# A nanobody against a 4-vinyl reductase 4VR domain-containing protein

An alanine sits at the middle of the site that this nanobody addresses on its target, a 4-vinyl reductase 4VR domain-containing protein. Its methyl group lies on a largely helical surface, among acidic and aliphatic side chains and a lysine. All structures and effects on binding described here come from computation, not experiment.

Target sequence: MAKHAPQLPIEVDSETGVWTTDALPMLYVPRHFFVNNHMGIEEVLGADAYAEILYKAGYKSAWHWCEKEAECHGLEGVAVFEHYMKRLSQRGWGLFEIERINLEEGTAEVRLRHSAFVYVYGKVNRKVDYMFTGWFAGAMDQILAARGSSLRTVAEQVYSGAEDGHEDGLFVVKPL

Starting nanobody: EVQLVESGGGLVQAGGSLRLSCVASGIMDDYNAMAWYRQPPGNERDWVATIFMTLQVYADSVKGRFTVSRDNAKNTLYLQMNSLEPEDTATYYCWDVKRKIWGQGTLVTVSS

Numbering is sequential along each chain and follows no antibody scheme. In the binder's CDR2, T50 rests on target A49, F52 on V44 and L45, and V57 on A49, E52 and I53. From the framework, Y37 hydrogen-bonds to target D48, and W47 lies across D48, A49 and E52. Binder D60 forms a salt bridge with target K56 but sits near the like-charged E52, while binder K63 is close to K56. Each round mutates the incumbent, the best design so far.

## Round 1: T50->I

Isoleucine replaces binder T50, which rests on target A49. The mutation is computed to be strongly unfavorable, and the starting design stays. No reliable pose emerges, so the cause is uncertain, but added bulk and loss of the hydroxyl are both candidates.

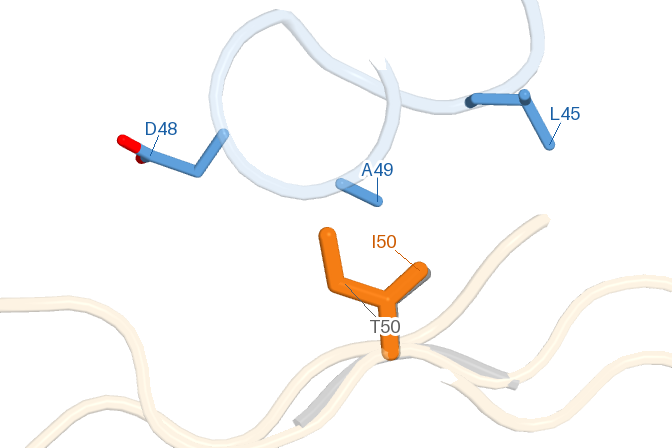
T50->I, overlaid on the earlier pose, with the old side chain in gray, the new one in orange and target L45, D48 and A49 in blue. Throughout, dashed lines are the polar contacts of just the one model drawn; the text counts only contacts that most of the models share.

## Round 2: L55->V

Binder L55, in CDR2, grazes target L45 and I53. Shortened to valine, it gives a variant predicted to bind more weakly. V55 makes no consistent target contact, which suggests that leucine's reach toward these hydrophobic residues is useful.

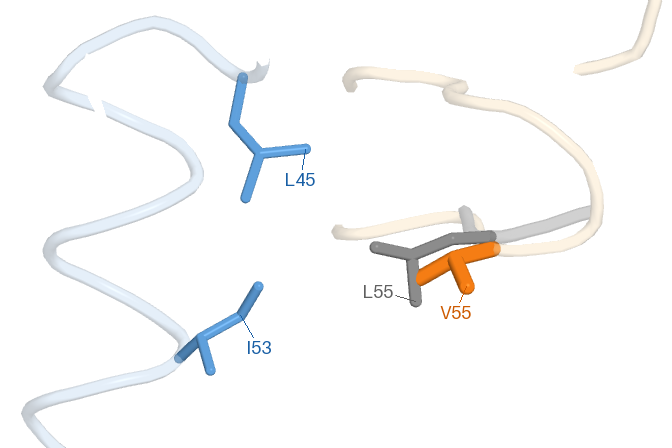
L55->V beside target L45 and I53.

## Round 3: F52->Y + L55->F + V97->H

Binder F52 lies against target V44 and L45, L55 brushes L45 and I53, and V97 in CDR3 skims E43 through G46. Enlarging all three is predicted to weaken binding greatly. The variant cannot be placed with confidence; crowding around target L45 is plausible, but no single mutation can be blamed.

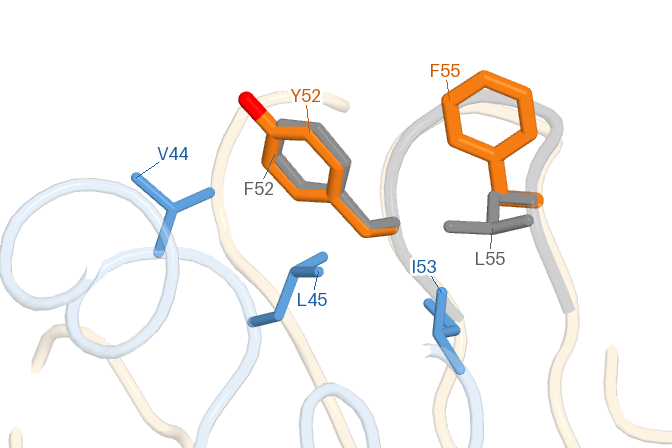
F52->Y + L55->F, overlaid on the earlier pose, with target V44, L45 and I53.

## Round 4: M28->I + D29->S + Y31->R

None of these three CDR1 residues of the binder holds a steady contact with the target. The combination is computed to be favorable and becomes the incumbent. The new residues make no steady contact either, so contacts do not explain the gain. Losing an acid and adding an arginine might suit the acidic site at a distance, though the mutations are not tested separately.

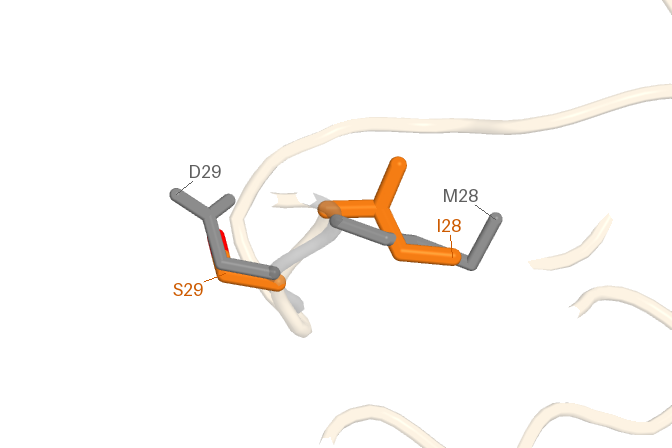
M28->I + D29->S, with no target residue near enough to draw.

## Round 5: T54->D

Binder T54 lies in CDR2 but has no regular partner on the target. With aspartate there, the nanobody is predicted to bind more tightly, and the mutation is carried forward alongside the CDR1 changes. D54 also lacks a partner, leaving the reason open. An effect on loop conformation is possible, and the added acid argues against a simple preference for positive charge.

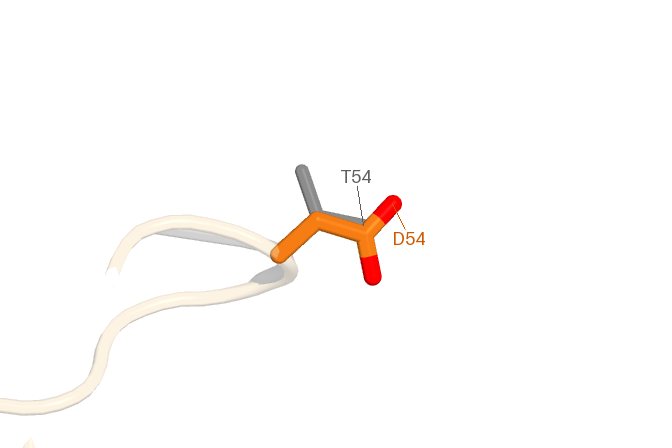
T54->D, with no target residue within drawing distance.

## Round 6: R31->Y + A33->G + F52->Y

Binder R31, which has no steady contact, reverts to tyrosine, while A33 and F52 change where they meet target V44 and L45, the alanine only lightly. Predicted binding is much weaker than the incumbent's.

Y31 now grazes target V44, G33 forms a backbone-to-backbone hydrogen bond with it, and Y52 still covers V44 and L45. Binder D60 also regains the salt bridge to target K56, which the incumbent lacks. These apparent gains do not explain the loss; glycine's flexibility or a poorly accommodated tyrosine hydroxyl may outweigh them.

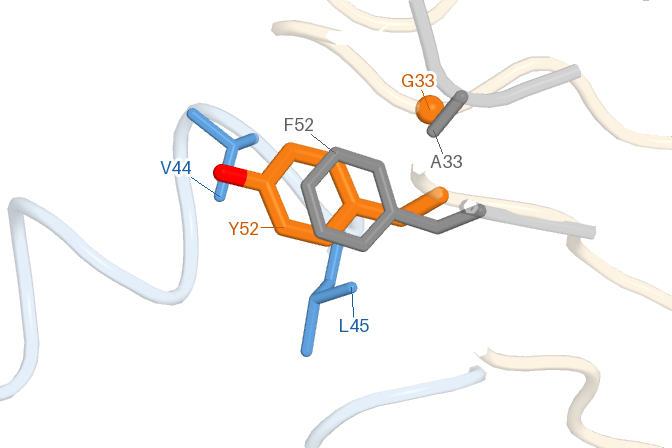
F52->Y + A33->G next to target V44 and L45.

## Round 7: A33->W + V57->Y + K100->H

Binder A33 lightly meets target V44 and L45, V57 sits against A49, E52 and I53, and K100 in CDR3 has no lasting contact. Together their replacements are computed to be highly unfavorable. No dependable complex results, perhaps because two large rings cannot fit where small side chains stood.

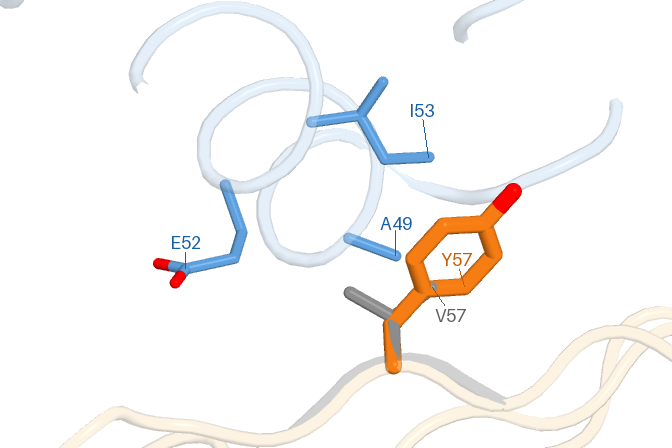
V57->Y, superimposed on the earlier pose, with target A49, E52 and I53.

## Round 8: T50->L

Leucine takes the place of binder T50 over target A49. This variant is predicted to bind far more weakly, and its pose is unreliable. Leucine branches farther from the backbone than isoleucine yet fares similarly, suggesting that a larger, wholly nonpolar side chain is unsuitable in either shape.

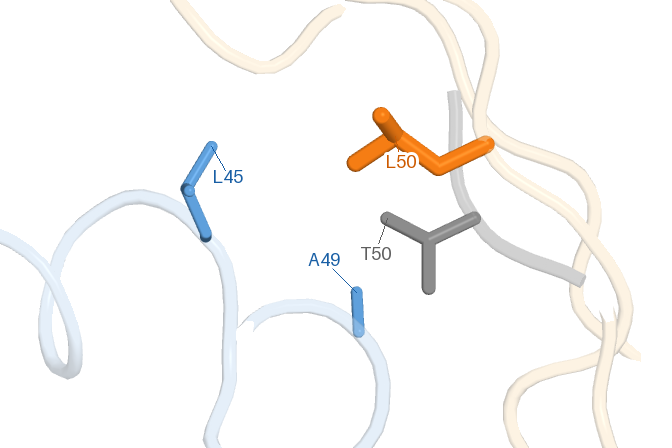
T50->L near target L45 and A49.

## Round 9: T50->N

The same binder threonine, in contact with target A49, becomes asparagine. The computed effect is strongly unfavorable. N50 keeps the A49 contact and adds a hydrogen bond to the backbone of target L45, so the contacts alone do not account for the result. Burying the larger amide may cost more than that bond returns.

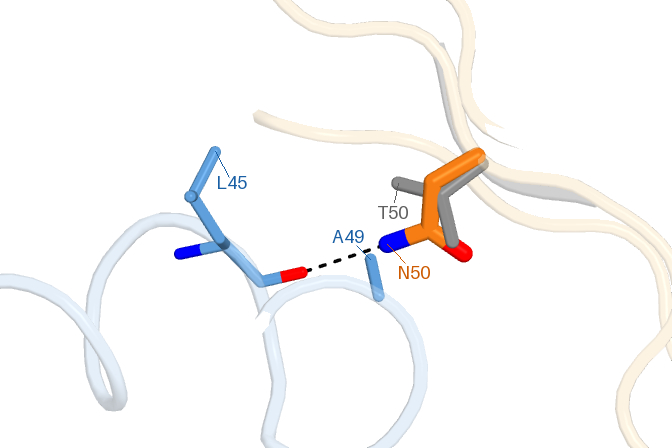
T50->N with target L45 and A49.

## Round 10: I28->Y + F52->L + V97->I

Binder I28 has no stable contact, F52 covers target V44 and L45, and V97 skims E43 through G46. The triple mutant is predicted to bind much more weakly.

Y28 remains unengaged, I97 settles on target V44 and L45, and L52 only brushes I53. Binder Q56 gains a backbone hydrogen bond to target K56, but Y37 loses its hydrogen bond and packing with D48, and T50 leaves A49. The nanobody appears to shift, giving up central contacts for peripheral ones.

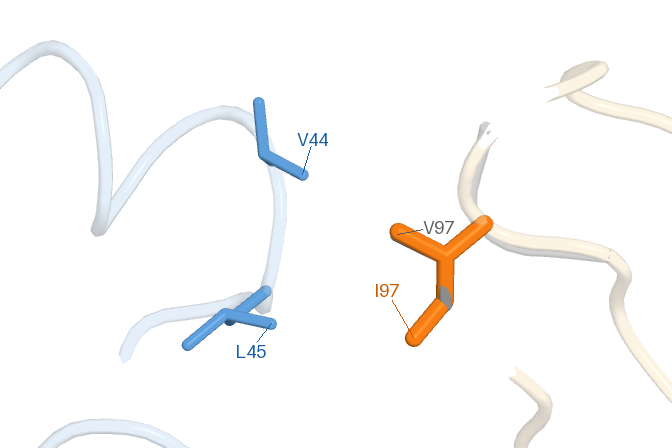
V97->I with target V44 and L45, the old binder overlaid on the new pose.

## Round 11: T50->S + Y58->R + V97->Y

Binder T50 rests on target A49, while Y58 in CDR2 makes glancing contact with E52, as V97 does with E43 through G46. Changing all three is computed to be very unfavorable, and no trustworthy pose is found. Loss of threonine's methyl group or the bulk of Y97 could contribute, but their effects cannot be separated from that of R58.

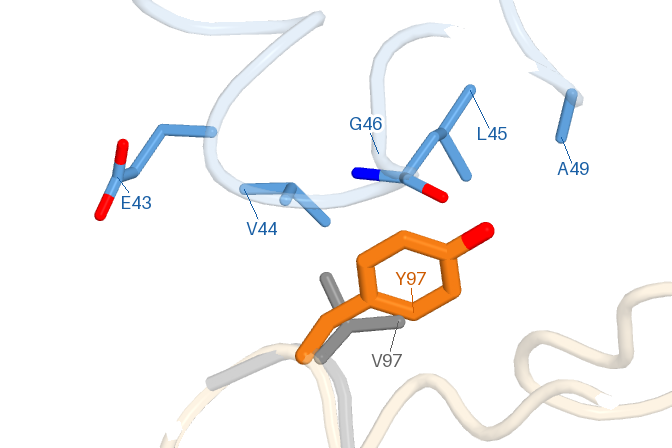
V97->Y, placed on the earlier pose, with target E43, V44, L45, G46 and A49.

## Round 12: T50->V

Valine exchanges the hydroxyl of binder T50, the neighbor of target A49, for a methyl group. Binding is predicted to be far weaker, and the complex is not confidently modelled. Since the two side chains are nearly the same shape, the hydroxyl probably matters. It makes no evident hydrogen bond to the target and may instead support the nanobody's own structure.

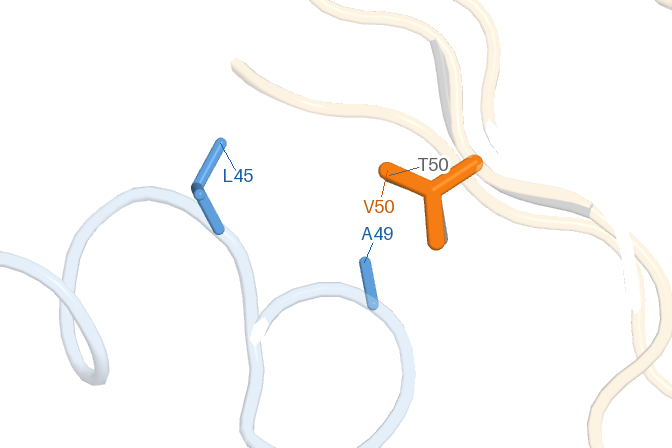
T50->V, overlaid on the earlier pose, with target L45 and A49.

## Round 13: Y58->P

Proline replaces binder Y58, which just reaches target E52. The mutation is computed to be unfavorable. P58 keeps the same marginal contact, so the cost may be internal: proline removes the aromatic ring and a backbone hydrogen-bond donor, and constrains the chain beside V57.

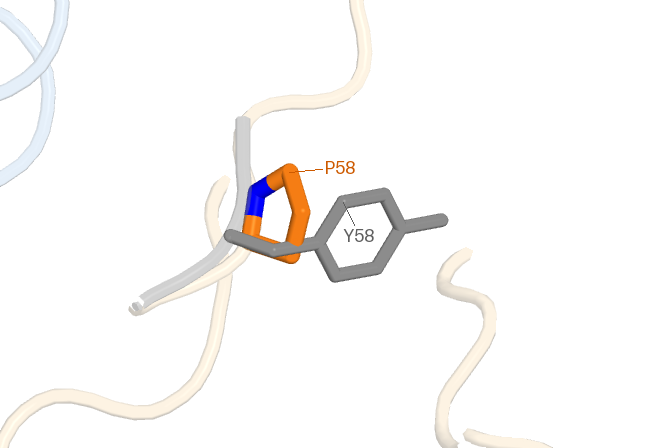
Y58->P, with no target residue close enough to show.

## Round 14: F52->L

Binder F52, lying on target V44 and L45, now becomes leucine with no accompanying mutation. The variant is predicted to bind more weakly than the incumbent. L52 retains L45 but loses V44, suggesting that the broad ring is needed to span both. The loss is smaller than in round 10, where the other mutations probably add to it.

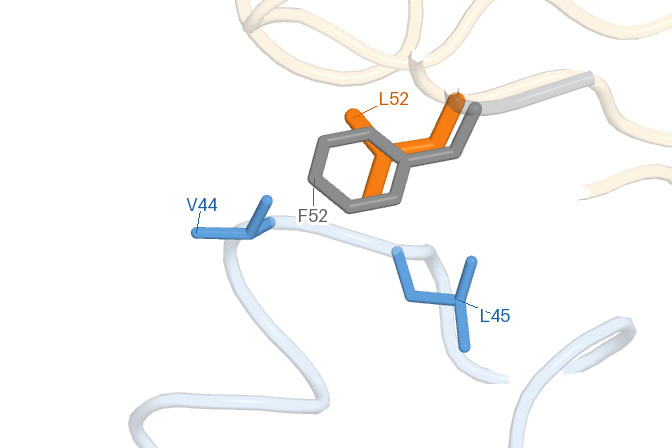
F52->L against target V44 and L45.

## Round 15: V57->H + Y58->S + V97->H

Binder V57 contacts target A49, E52 and I53, while Y58 grazes E52 and V97 skims E43 through G46. This set is computed to be strongly unfavorable and yields no credible pose. Polar rings may fit poorly in place of compact valines, although no mutation is isolated.

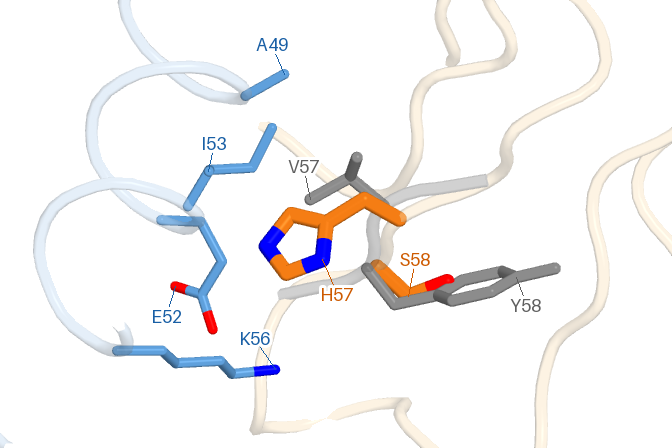
V57->H + Y58->S, superimposed on the earlier pose, with target A49, E52, I53 and K56.

## The final design: M28->I + D29->S + Y31->R + T54->D

The incumbent from round 5 is the best design overall and is predicted to bind far more tightly than the start.

Final sequence: EVQLVESGGGLVQAGGSLRLSCVASGIISDRNAMAWYRQPPGNERDWVATIFMDLQVYADSVKGRFTVSRDNAKNTLYLQMNSLEPEDTATYYCWDVKRKIWGQGTLVTVSS

Its confidently modelled interface keeps the starting contacts except the salt bridge from binder D60 to target K56. None of its mutations makes a steady target contact, so the gain is presumably indirect.

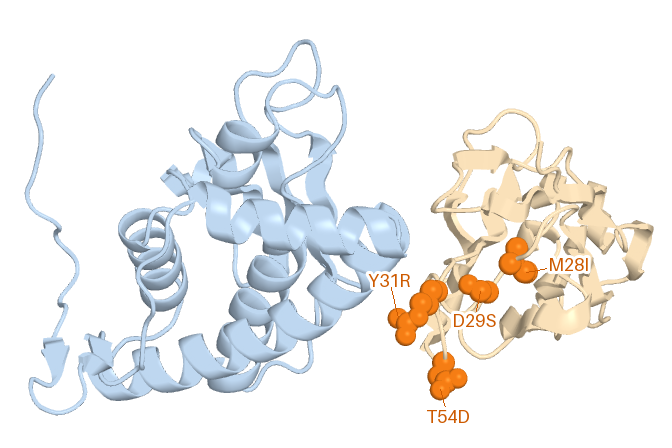
The final complex, with the target in pale blue, the binder in pale orange and side chains that differ from the start as orange spheres.

## What the target favors

The predictions favor threonine at binder position 50 over target A49, phenylalanine at 52 across V44 and L45, and leucine at 55 reaching toward L45 and I53. The framework aromatics Y37 and W47, never mutated here, cover target D48 and its neighbors. A compact valine at 57 serves target A49, E52 and I53, though alternatives there appear only in combinations.

The predictions argue against isoleucine, leucine, valine or asparagine at binder position 50, leucine at 52, valine at 55 and proline at 58. With less certainty, they disfavor larger side chains at 33, 57 and 97. An added hydrogen bond is no assurance of tighter predicted binding. The favored design leaves the contacting residues intact and varies nearby CDR1 and CDR2 positions.